Designing a nanobody against FlgN

An exposed leucine, a greasy spot among acidic neighbours, marks one helical face of the FlgN protein from Planctomycetota. That face is the target here, and the binder is a nanobody. Every structure and every verdict on binding below comes from a computer prediction, and none from a measurement.

The target sequence, which may be one domain of the protein: MPEFITELWLEKHAILTDIYELTQHQYTYVENNQIDGVLDILAQKQRLLARLQQVDSRLTRSGDQKGGSAEDTRNIASGLPEVVKACRELLEKIVQVEQECHARLEKRRDAIAAELGQLHEVSRARAAYMGGNAIPGGELDLTL

The starting nanobody: EVQLVESGGGLVQAGGSLRLSCVASGILISRSYLAWYRQPPGNERDWVATIHSGSTVYADSVKGRFTVSRDNAKNTLYLQMNSLEPEDTATYYCWDGRNKIWGQGTLVTVSS

This is the structural model for those sequences.
């Protein structure tokens, strides 16, 4: 009975470790503007998140089987607090790298939008300039 | 079929060192999440340490004294035990969390 709770936490630790490694690879793909790589990583992380949710559900049921009291959870094997701490630290690291990936993607999106806006302004200014400087009898080509 | 075979147990004096081995077949050590457990005489099996990928975690009672490592070429998991105490006397088991497979165990006896 106590051993299966430890096994669930060890499985959670393994899943979080895999998610963290994928998140570090995601960061590299974001750095190198390899969007197909980012999308592939996100798909793999979704499968791991689904497994994590199943493990968390089983951990909740294990607490219910033991009566669910705080004292029951304190009677867990002596090493279990260290695994719980490792999982928490991994989650914090994952969130930090995720936030950096998100910020860089937003910055890149904003930079592209600004460039597109500048190109539109240049096209508008070019059209106005050509119209204002048209030679009498000449036609302004607006298709440029 | 996954098989785990522990070895390296024996009698050692308190303060001594011992290295346990767990040879795996049917899995790759490098891709598995593995743990060491121990069962003291007359007590329940207790978790000692885990390794998965580049991450290791130790029970508080062994932290700083025990080190988990692996040799991927030999498909072998190791437990280096230093500063052994009589309370470390137990049968030590290797465990594969993916397949839920235990080894046969190897006995470590620490004398005062």

Residues are numbered sequentially along each chain, not by an antibody scheme, and all mutations are in the binder. At the start, binder Tyr37, Trp47 and Thr50 gather around that leucine, target Leu10. The binder's CDR2 loop forms hydrogen bonds with target His13, Asp18 and Glu21, while its Trp95, in CDR3, rests against target Glu7. Each design is made from the current lead and compared with it, beginning with this nanobody.

What happens with tryptophan in place of Tyr33, in CDR1, and glutamine in place of Ser53, in CDR2? Predicted affinity is higher, and this design becomes the current lead. Tryptophan keeps the tyrosine's contacts with target Glu11 and Ala14 and extends to Leu10. Serine bonded only to target Glu21, whereas the longer glutamine also bonds to Asp18 and lies against Thr17. Either the added nonpolar cover or the added polar reach could account for the gain.

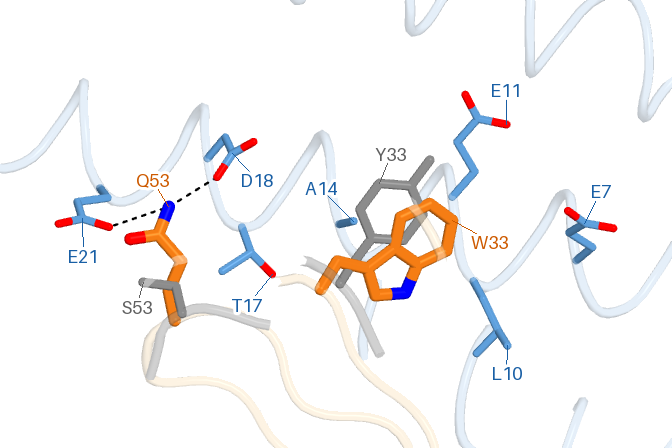
Tryptophan in place of Tyr33 and glutamine in place of Ser53, with old side chains gray, new ones orange, and target residues, including Leu10, Asp18 and Glu21, blue. Each close-up shows one of several predicted models, with close polar atoms joined by dashes; the text goes by what most predictions agree on, which may be fewer bonds.

How about threonine in place of Ser55, in CDR2, with leucine in place of Lys100, in CDR3? The pair is predicted to impair binding severely. The serine had a hydrogen bond to target His13, and the lysine only grazed target Glu7. The variant has no reliable modelled position, so its contacts cannot tell us why.

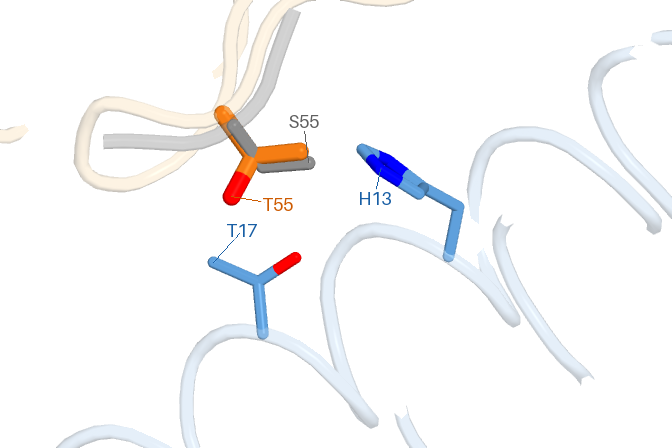
Threonine in place of Ser55, laid onto the earlier pose beside target His13 and Thr17.

Does the site take to arginine in place of His52, in CDR2, and serine in place of Gln53? Predicted affinity is far lower, and the docking is uncertain. In the current lead, the histidine fits against target Ala14, Thr17 and Asp18, and both replaced residues hydrogen bond to Asp18. Since the starting nanobody tolerated Ser53, suspicion falls on arginine, whose charge may not make up for the loss of a compact ring.

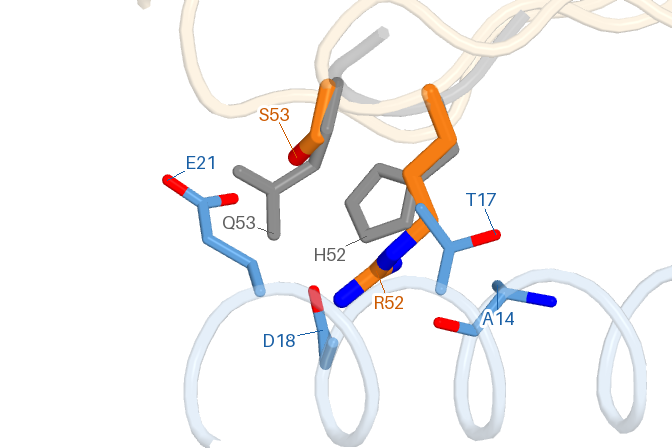
Arginine in place of His52 and serine in place of Gln53, overlaid on the earlier pose near target Ala14, Thr17, Asp18 and Glu21.

What follows from tyrosine in place of Trp33 and tyrosine in place of Val57, in CDR2? These mutations are predicted to impair binding greatly, leaving no dependable model of the complex. Valine sat among target His13, Glu82, Val83 and Ala86. A large ring may not fit there, though undoing the tryptophan that reached target Leu10 may also contribute.

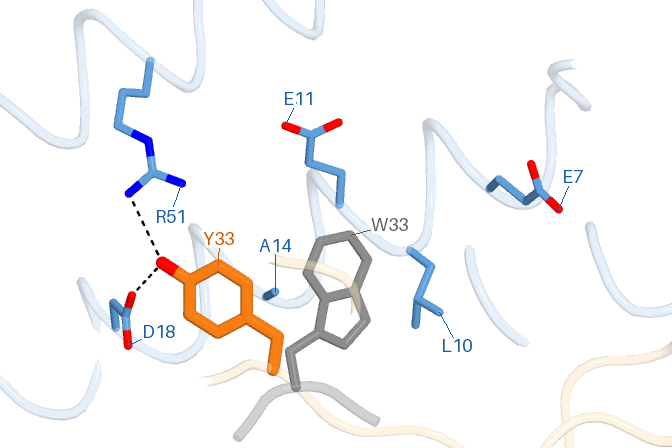
Tyrosine in place of Trp33, with target Leu10, Glu11 and Ala14.

And isoleucine in place of Trp33, with threonine in place of Gln53? Predicted affinity is much lower, with no trustworthy placement on the target. Both new side chains are shorter and branch near the backbone. Plausibly isoleucine cannot span target Leu10, Glu11 and Ala14, and threonine cannot reach both Asp18 and Glu21.

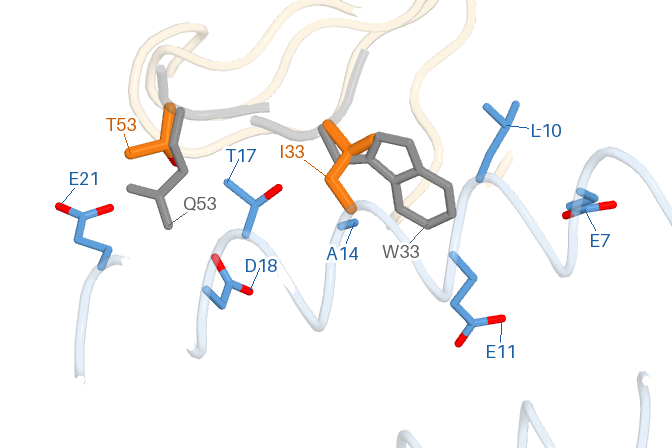
Isoleucine in place of Trp33 and threonine in place of Gln53, set onto the earlier pose by target Leu10, Ala14, Asp18 and Glu21.

How does a design fare with arginine in place of Trp33 and leucine in place of Ser55? Its predicted affinity is far lower. Arginine touches target Leu10 and Glu11 but misses Ala14, and leucine trades the hydrogen bond to target His13 for packing against His13 and Val83. The nanobody shifts and picks up contacts elsewhere, but its His52 and Gln53 both lose their bonds to target Asp18, which may be the greater cost.

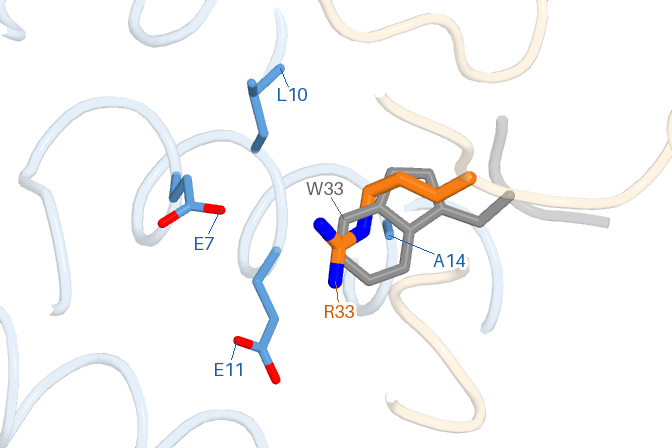
Arginine in place of Trp33, beside target Glu7, Leu10, Glu11 and Ala14.

What about asparagine in place of Ser55 and isoleucine in place of Val57? Together they are predicted to impair binding sharply. The hydrogen bond from binder position 55 moves from target His13 to Thr17. Isoleucine keeps valine's contacts with target His13, Val83 and Ala86 but loses Glu82. These modest differences do not explain so large a drop.

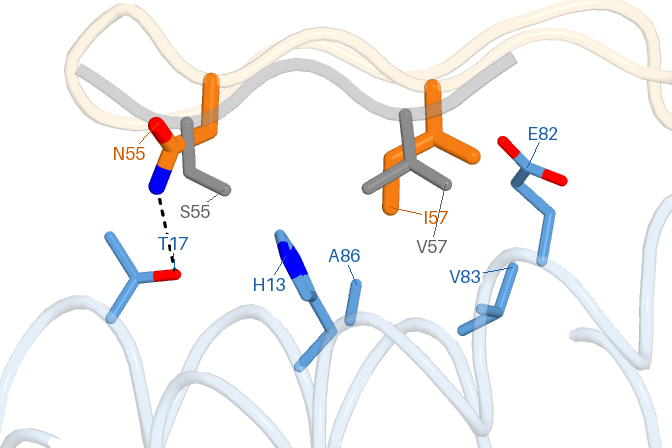
Isoleucine in place of Val57 and asparagine in place of Ser55, with target His13, Thr17, Glu82 and Val83.

What comes of tyrosine in place of Ser55 and arginine in place of Ala59, both in CDR2? This design is predicted to improve binding, and both mutations are carried forward. Tyrosine gives up the bond to target His13, lies along Thr17, Tyr20 and Glu21, and hydrogen bonds to Glu21. A ring tipped with a hydroxyl seems suited to that partly aromatic, partly acidic patch. Arginine brushes target Gly79 and Glu82, where alanine made no lasting contact, so it may contribute too. Nearby, binder Lys63 loses its salt bridge to target Glu82, while binder Asp60 gains a backbone hydrogen bond to the same residue.

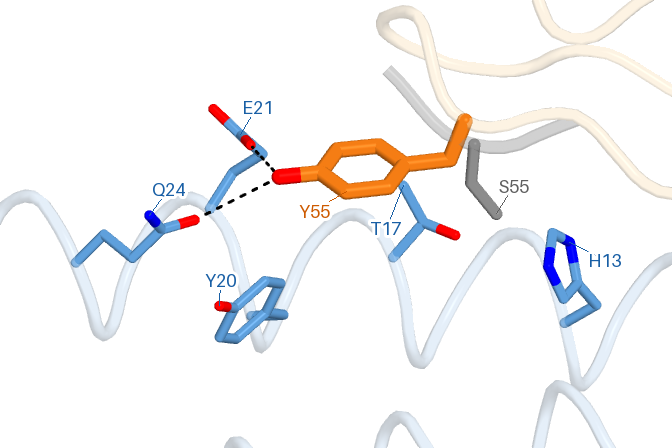
Tyrosine in place of Ser55, with target His13, Thr17, Tyr20 and Glu21.

Does anything change with valine in place of Arg59 and isoleucine in place of Lys100? Predicted affinity is far lower. The old residues touched the target only lightly, and neither new one holds a contact. Yet the nanobody shifts, so that its His52 stops packing against target Ala14 and Asp18 and its Gln53 leaves target Thr17. Residues at the rim can apparently affect how the centre sits.

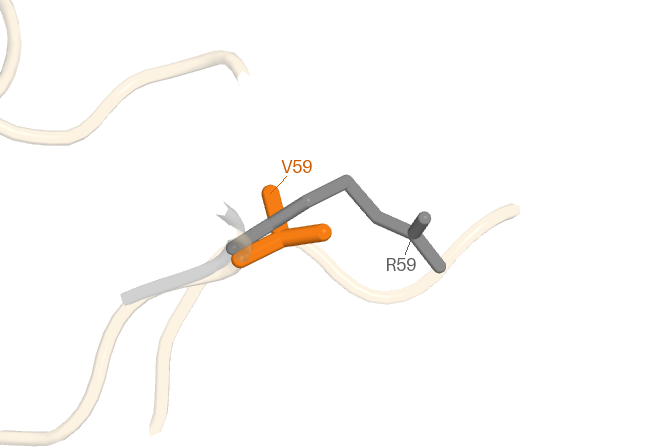
Valine in place of Arg59, with the old binder laid onto the new pose and no target residue near enough to draw.

What is the effect of methionine in place of Trp33 and lysine in place of Thr50, in CDR2? The combination is predicted to impair binding heavily, and no convincing arrangement emerges. Both original residues touched target Leu10. Putting a charge beside that leucine while removing a broad ring is a likely source of trouble.

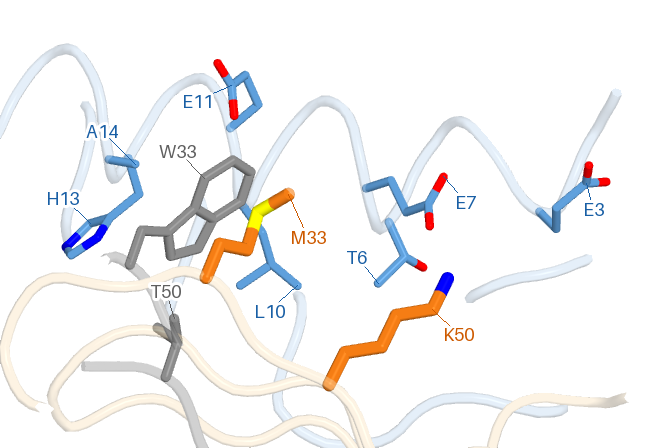
Methionine in place of Trp33 and lysine in place of Thr50, near target Glu7, Leu10, Glu11 and Ala14.

How do histidine in place of Gln53 and isoleucine in place of Tyr55 compare with the current lead? Predicted affinity is lower. Histidine looks a capable substitute, keeping glutamine's contacts and bonding to both target Asp18 and Glu21. Isoleucine, however, touches only target Thr17, so the tyrosine's lost reach to Tyr20 and Glu21 is the likelier cause.

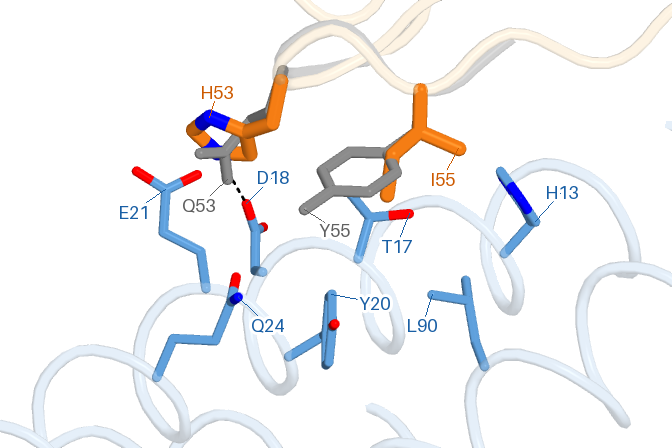
Isoleucine in place of Tyr55 and histidine in place of Gln53, with target Thr17, Asp18, Tyr20 and Glu21.

What if CDR2 has glycine in place of Thr50 and threonine in place of Arg59? Predicted affinity is about the same, and the current lead stays. Glycine drops the contact with target Leu10, while the new threonine skims target Ser78, Gly79 and Glu82, much as arginine did the latter two. The nanobody shifts and sheds some other packing, so the contacts do not explain the even result.

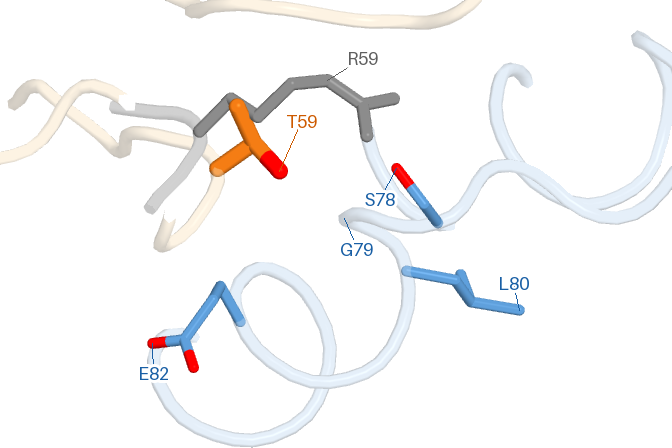
Threonine in place of Arg59, near target Ser78, Gly79 and Glu82.

Where do asparagine in place of Gln53 and tryptophan in place of Tyr58, also in CDR2, take the design? They are predicted to impair binding. Asparagine, one carbon shorter than glutamine, still bonds to target Asp18 but no longer lies against Thr17 and Glu21. Tryptophan, like the tyrosine, hardly meets target Glu82, and binder Val57 loses touch with target Val83. Keeping a hydrogen bond may not suffice when the packing around it goes.

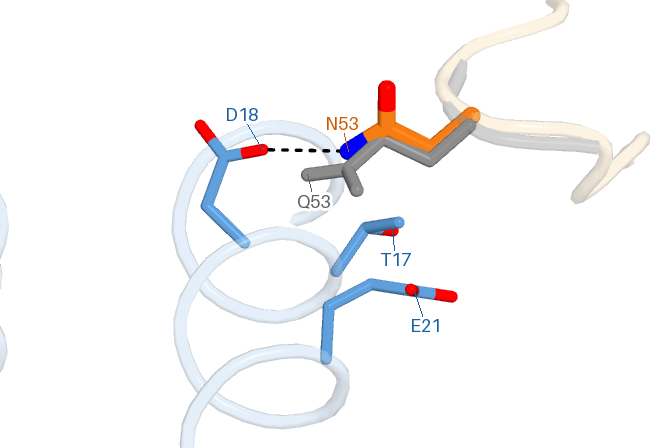
Asparagine in place of Gln53, with target Thr17, Asp18 and Glu21.

What would you expect from arginine in place of Trp33 and glycine in place of Gln53? Predicted affinity is lower. Arginine retains contact with target Leu10 and Ala14 and forms salt bridges with Glu7 and Glu11, and binder Trp95 gains contacts too. But glycine gives up target Thr17 and Asp18, and binder Tyr55 loses its bond to target Glu21. The new charge pairs seemingly fail to repay those losses, perhaps because exposed salt bridges compete with water.

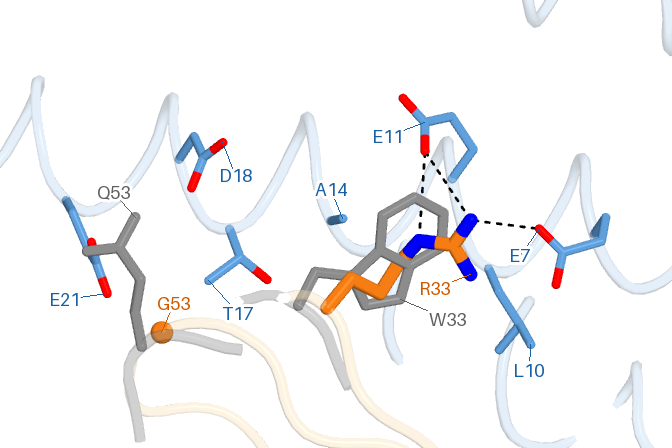
Arginine in place of Trp33 and glycine in place of Gln53, with target Glu7, Glu11, Asp18 and Glu21.

How about asparagine in place of Arg59 and lysine in place of Trp95? This pair is predicted to impair binding. Asparagine turns a glancing contact into a hydrogen bond with target Ser78, lysine forms a salt bridge with target Glu7, and binder Arg98 pairs with target Asp18. Against that, the ring that covered Glu7 is gone and binder Trp47 leaves target Glu82. The aromatic packing may be worth more than the added polar links.

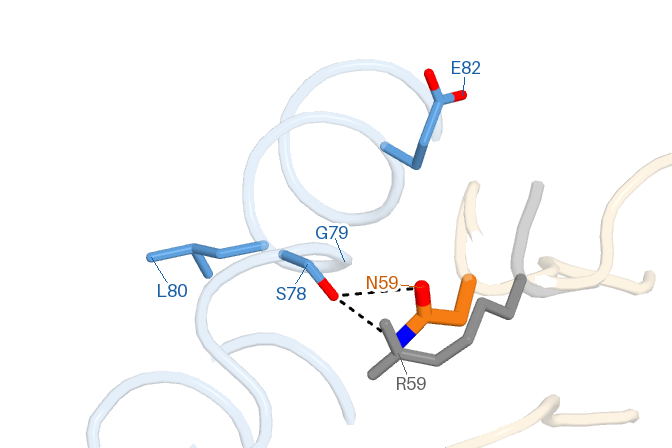
Asparagine in place of Arg59, beside target Ser78, Gly79 and Glu82.

What results from phenylalanine in place of His52 and lysine in place of Arg59? Predicted affinity is lower, and the nanobody docks differently. Phenylalanine lies on target Glu7, Leu10 and Glu11, away from the histidine's patch, while lysine only brushes target Glu82. Phenylalanine's side chain cannot hydrogen bond to target Asp18, which suggests that histidine helps set the loop's position along the helix.

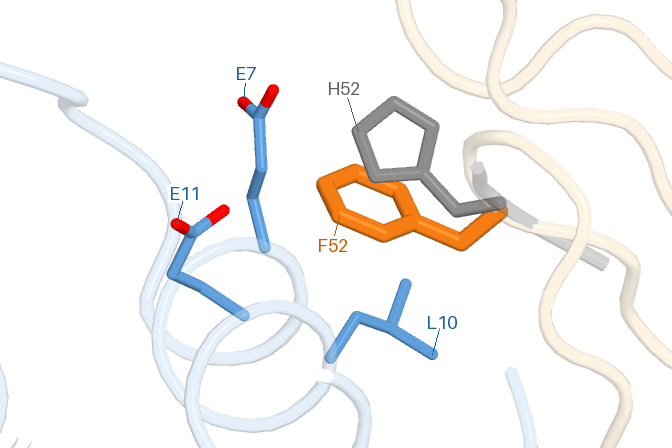
Phenylalanine in place of His52, with the old binder laid onto the new pose near target Glu7, Leu10 and Glu11.

What happens with serine in place of Gly54 and glutamine in place of Tyr58, both in CDR2? The mutations are predicted to improve binding, and the design becomes the current lead. Binder position 54 has no stable target contact before or after, and position 58 still just grazes target Glu82. Binder Trp95 now reaches target Leu10, but the mutated residues' own contacts do not explain the gain.

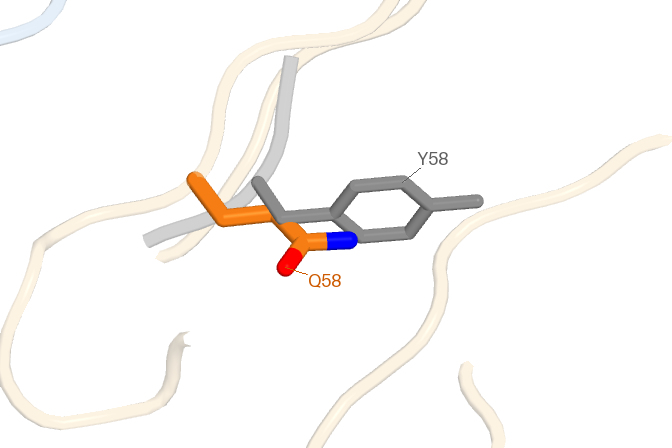
Glutamine in place of Tyr58, with no target residue close enough to be shown.

That design is the best overall, with predicted affinity far higher than at the start and a confidently modelled interface. It carries Trp33, Gln53, Ser54, Tyr55, Gln58 and Arg59.

Its sequence: EVQLVESGGGLVQAGGSLRLSCVASGILISRSWLAWYRQPPGNERDWVATIHQSYTVQRDSVKGRFTVSRDNAKNTLYLQMNSLEPEDTATYYCWDGRNKIWGQGTLVTVSS

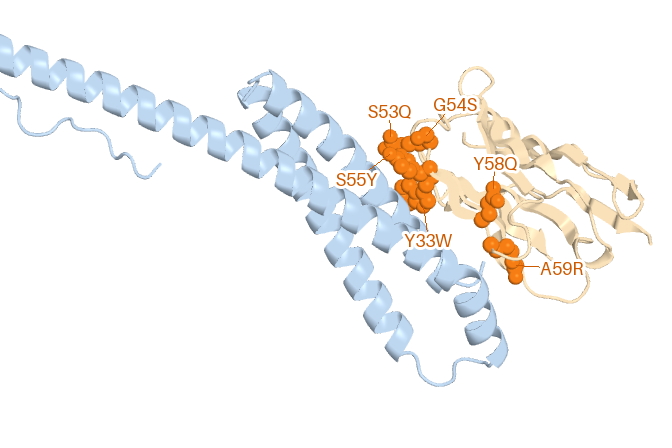
The whole final complex, with the target pale blue, the binder pale orange and the side chains that differ from the start as orange spheres.

The predictions favor aromatic cover around target Leu10, supplied by binder Trp33, Trp47 and Trp95. Along the same helix they favor side chains that both pack and donate a hydrogen bond: histidine at binder position 52 and glutamine at 53 for target Asp18, and tyrosine at 55 for target Tyr20 and Glu21. A small nonpolar valine at binder position 57 suits the space by target His13 and Val83. At the rim, binder Ser54, Gln58 and Arg59 are favored despite little direct contact.

The predictions weigh against replacing binder Trp33 or His52, shortening Gln53, enlarging Val57, putting an aliphatic side chain at 55, making 59 and 100 both hydrophobic, or trading tryptophans for salt bridges. Because the mutations came in pairs, each of these preferences is an inference. Taken together, they suggest that this acidic face wants close packing with well-placed hydrogen bonds more than added positive charge.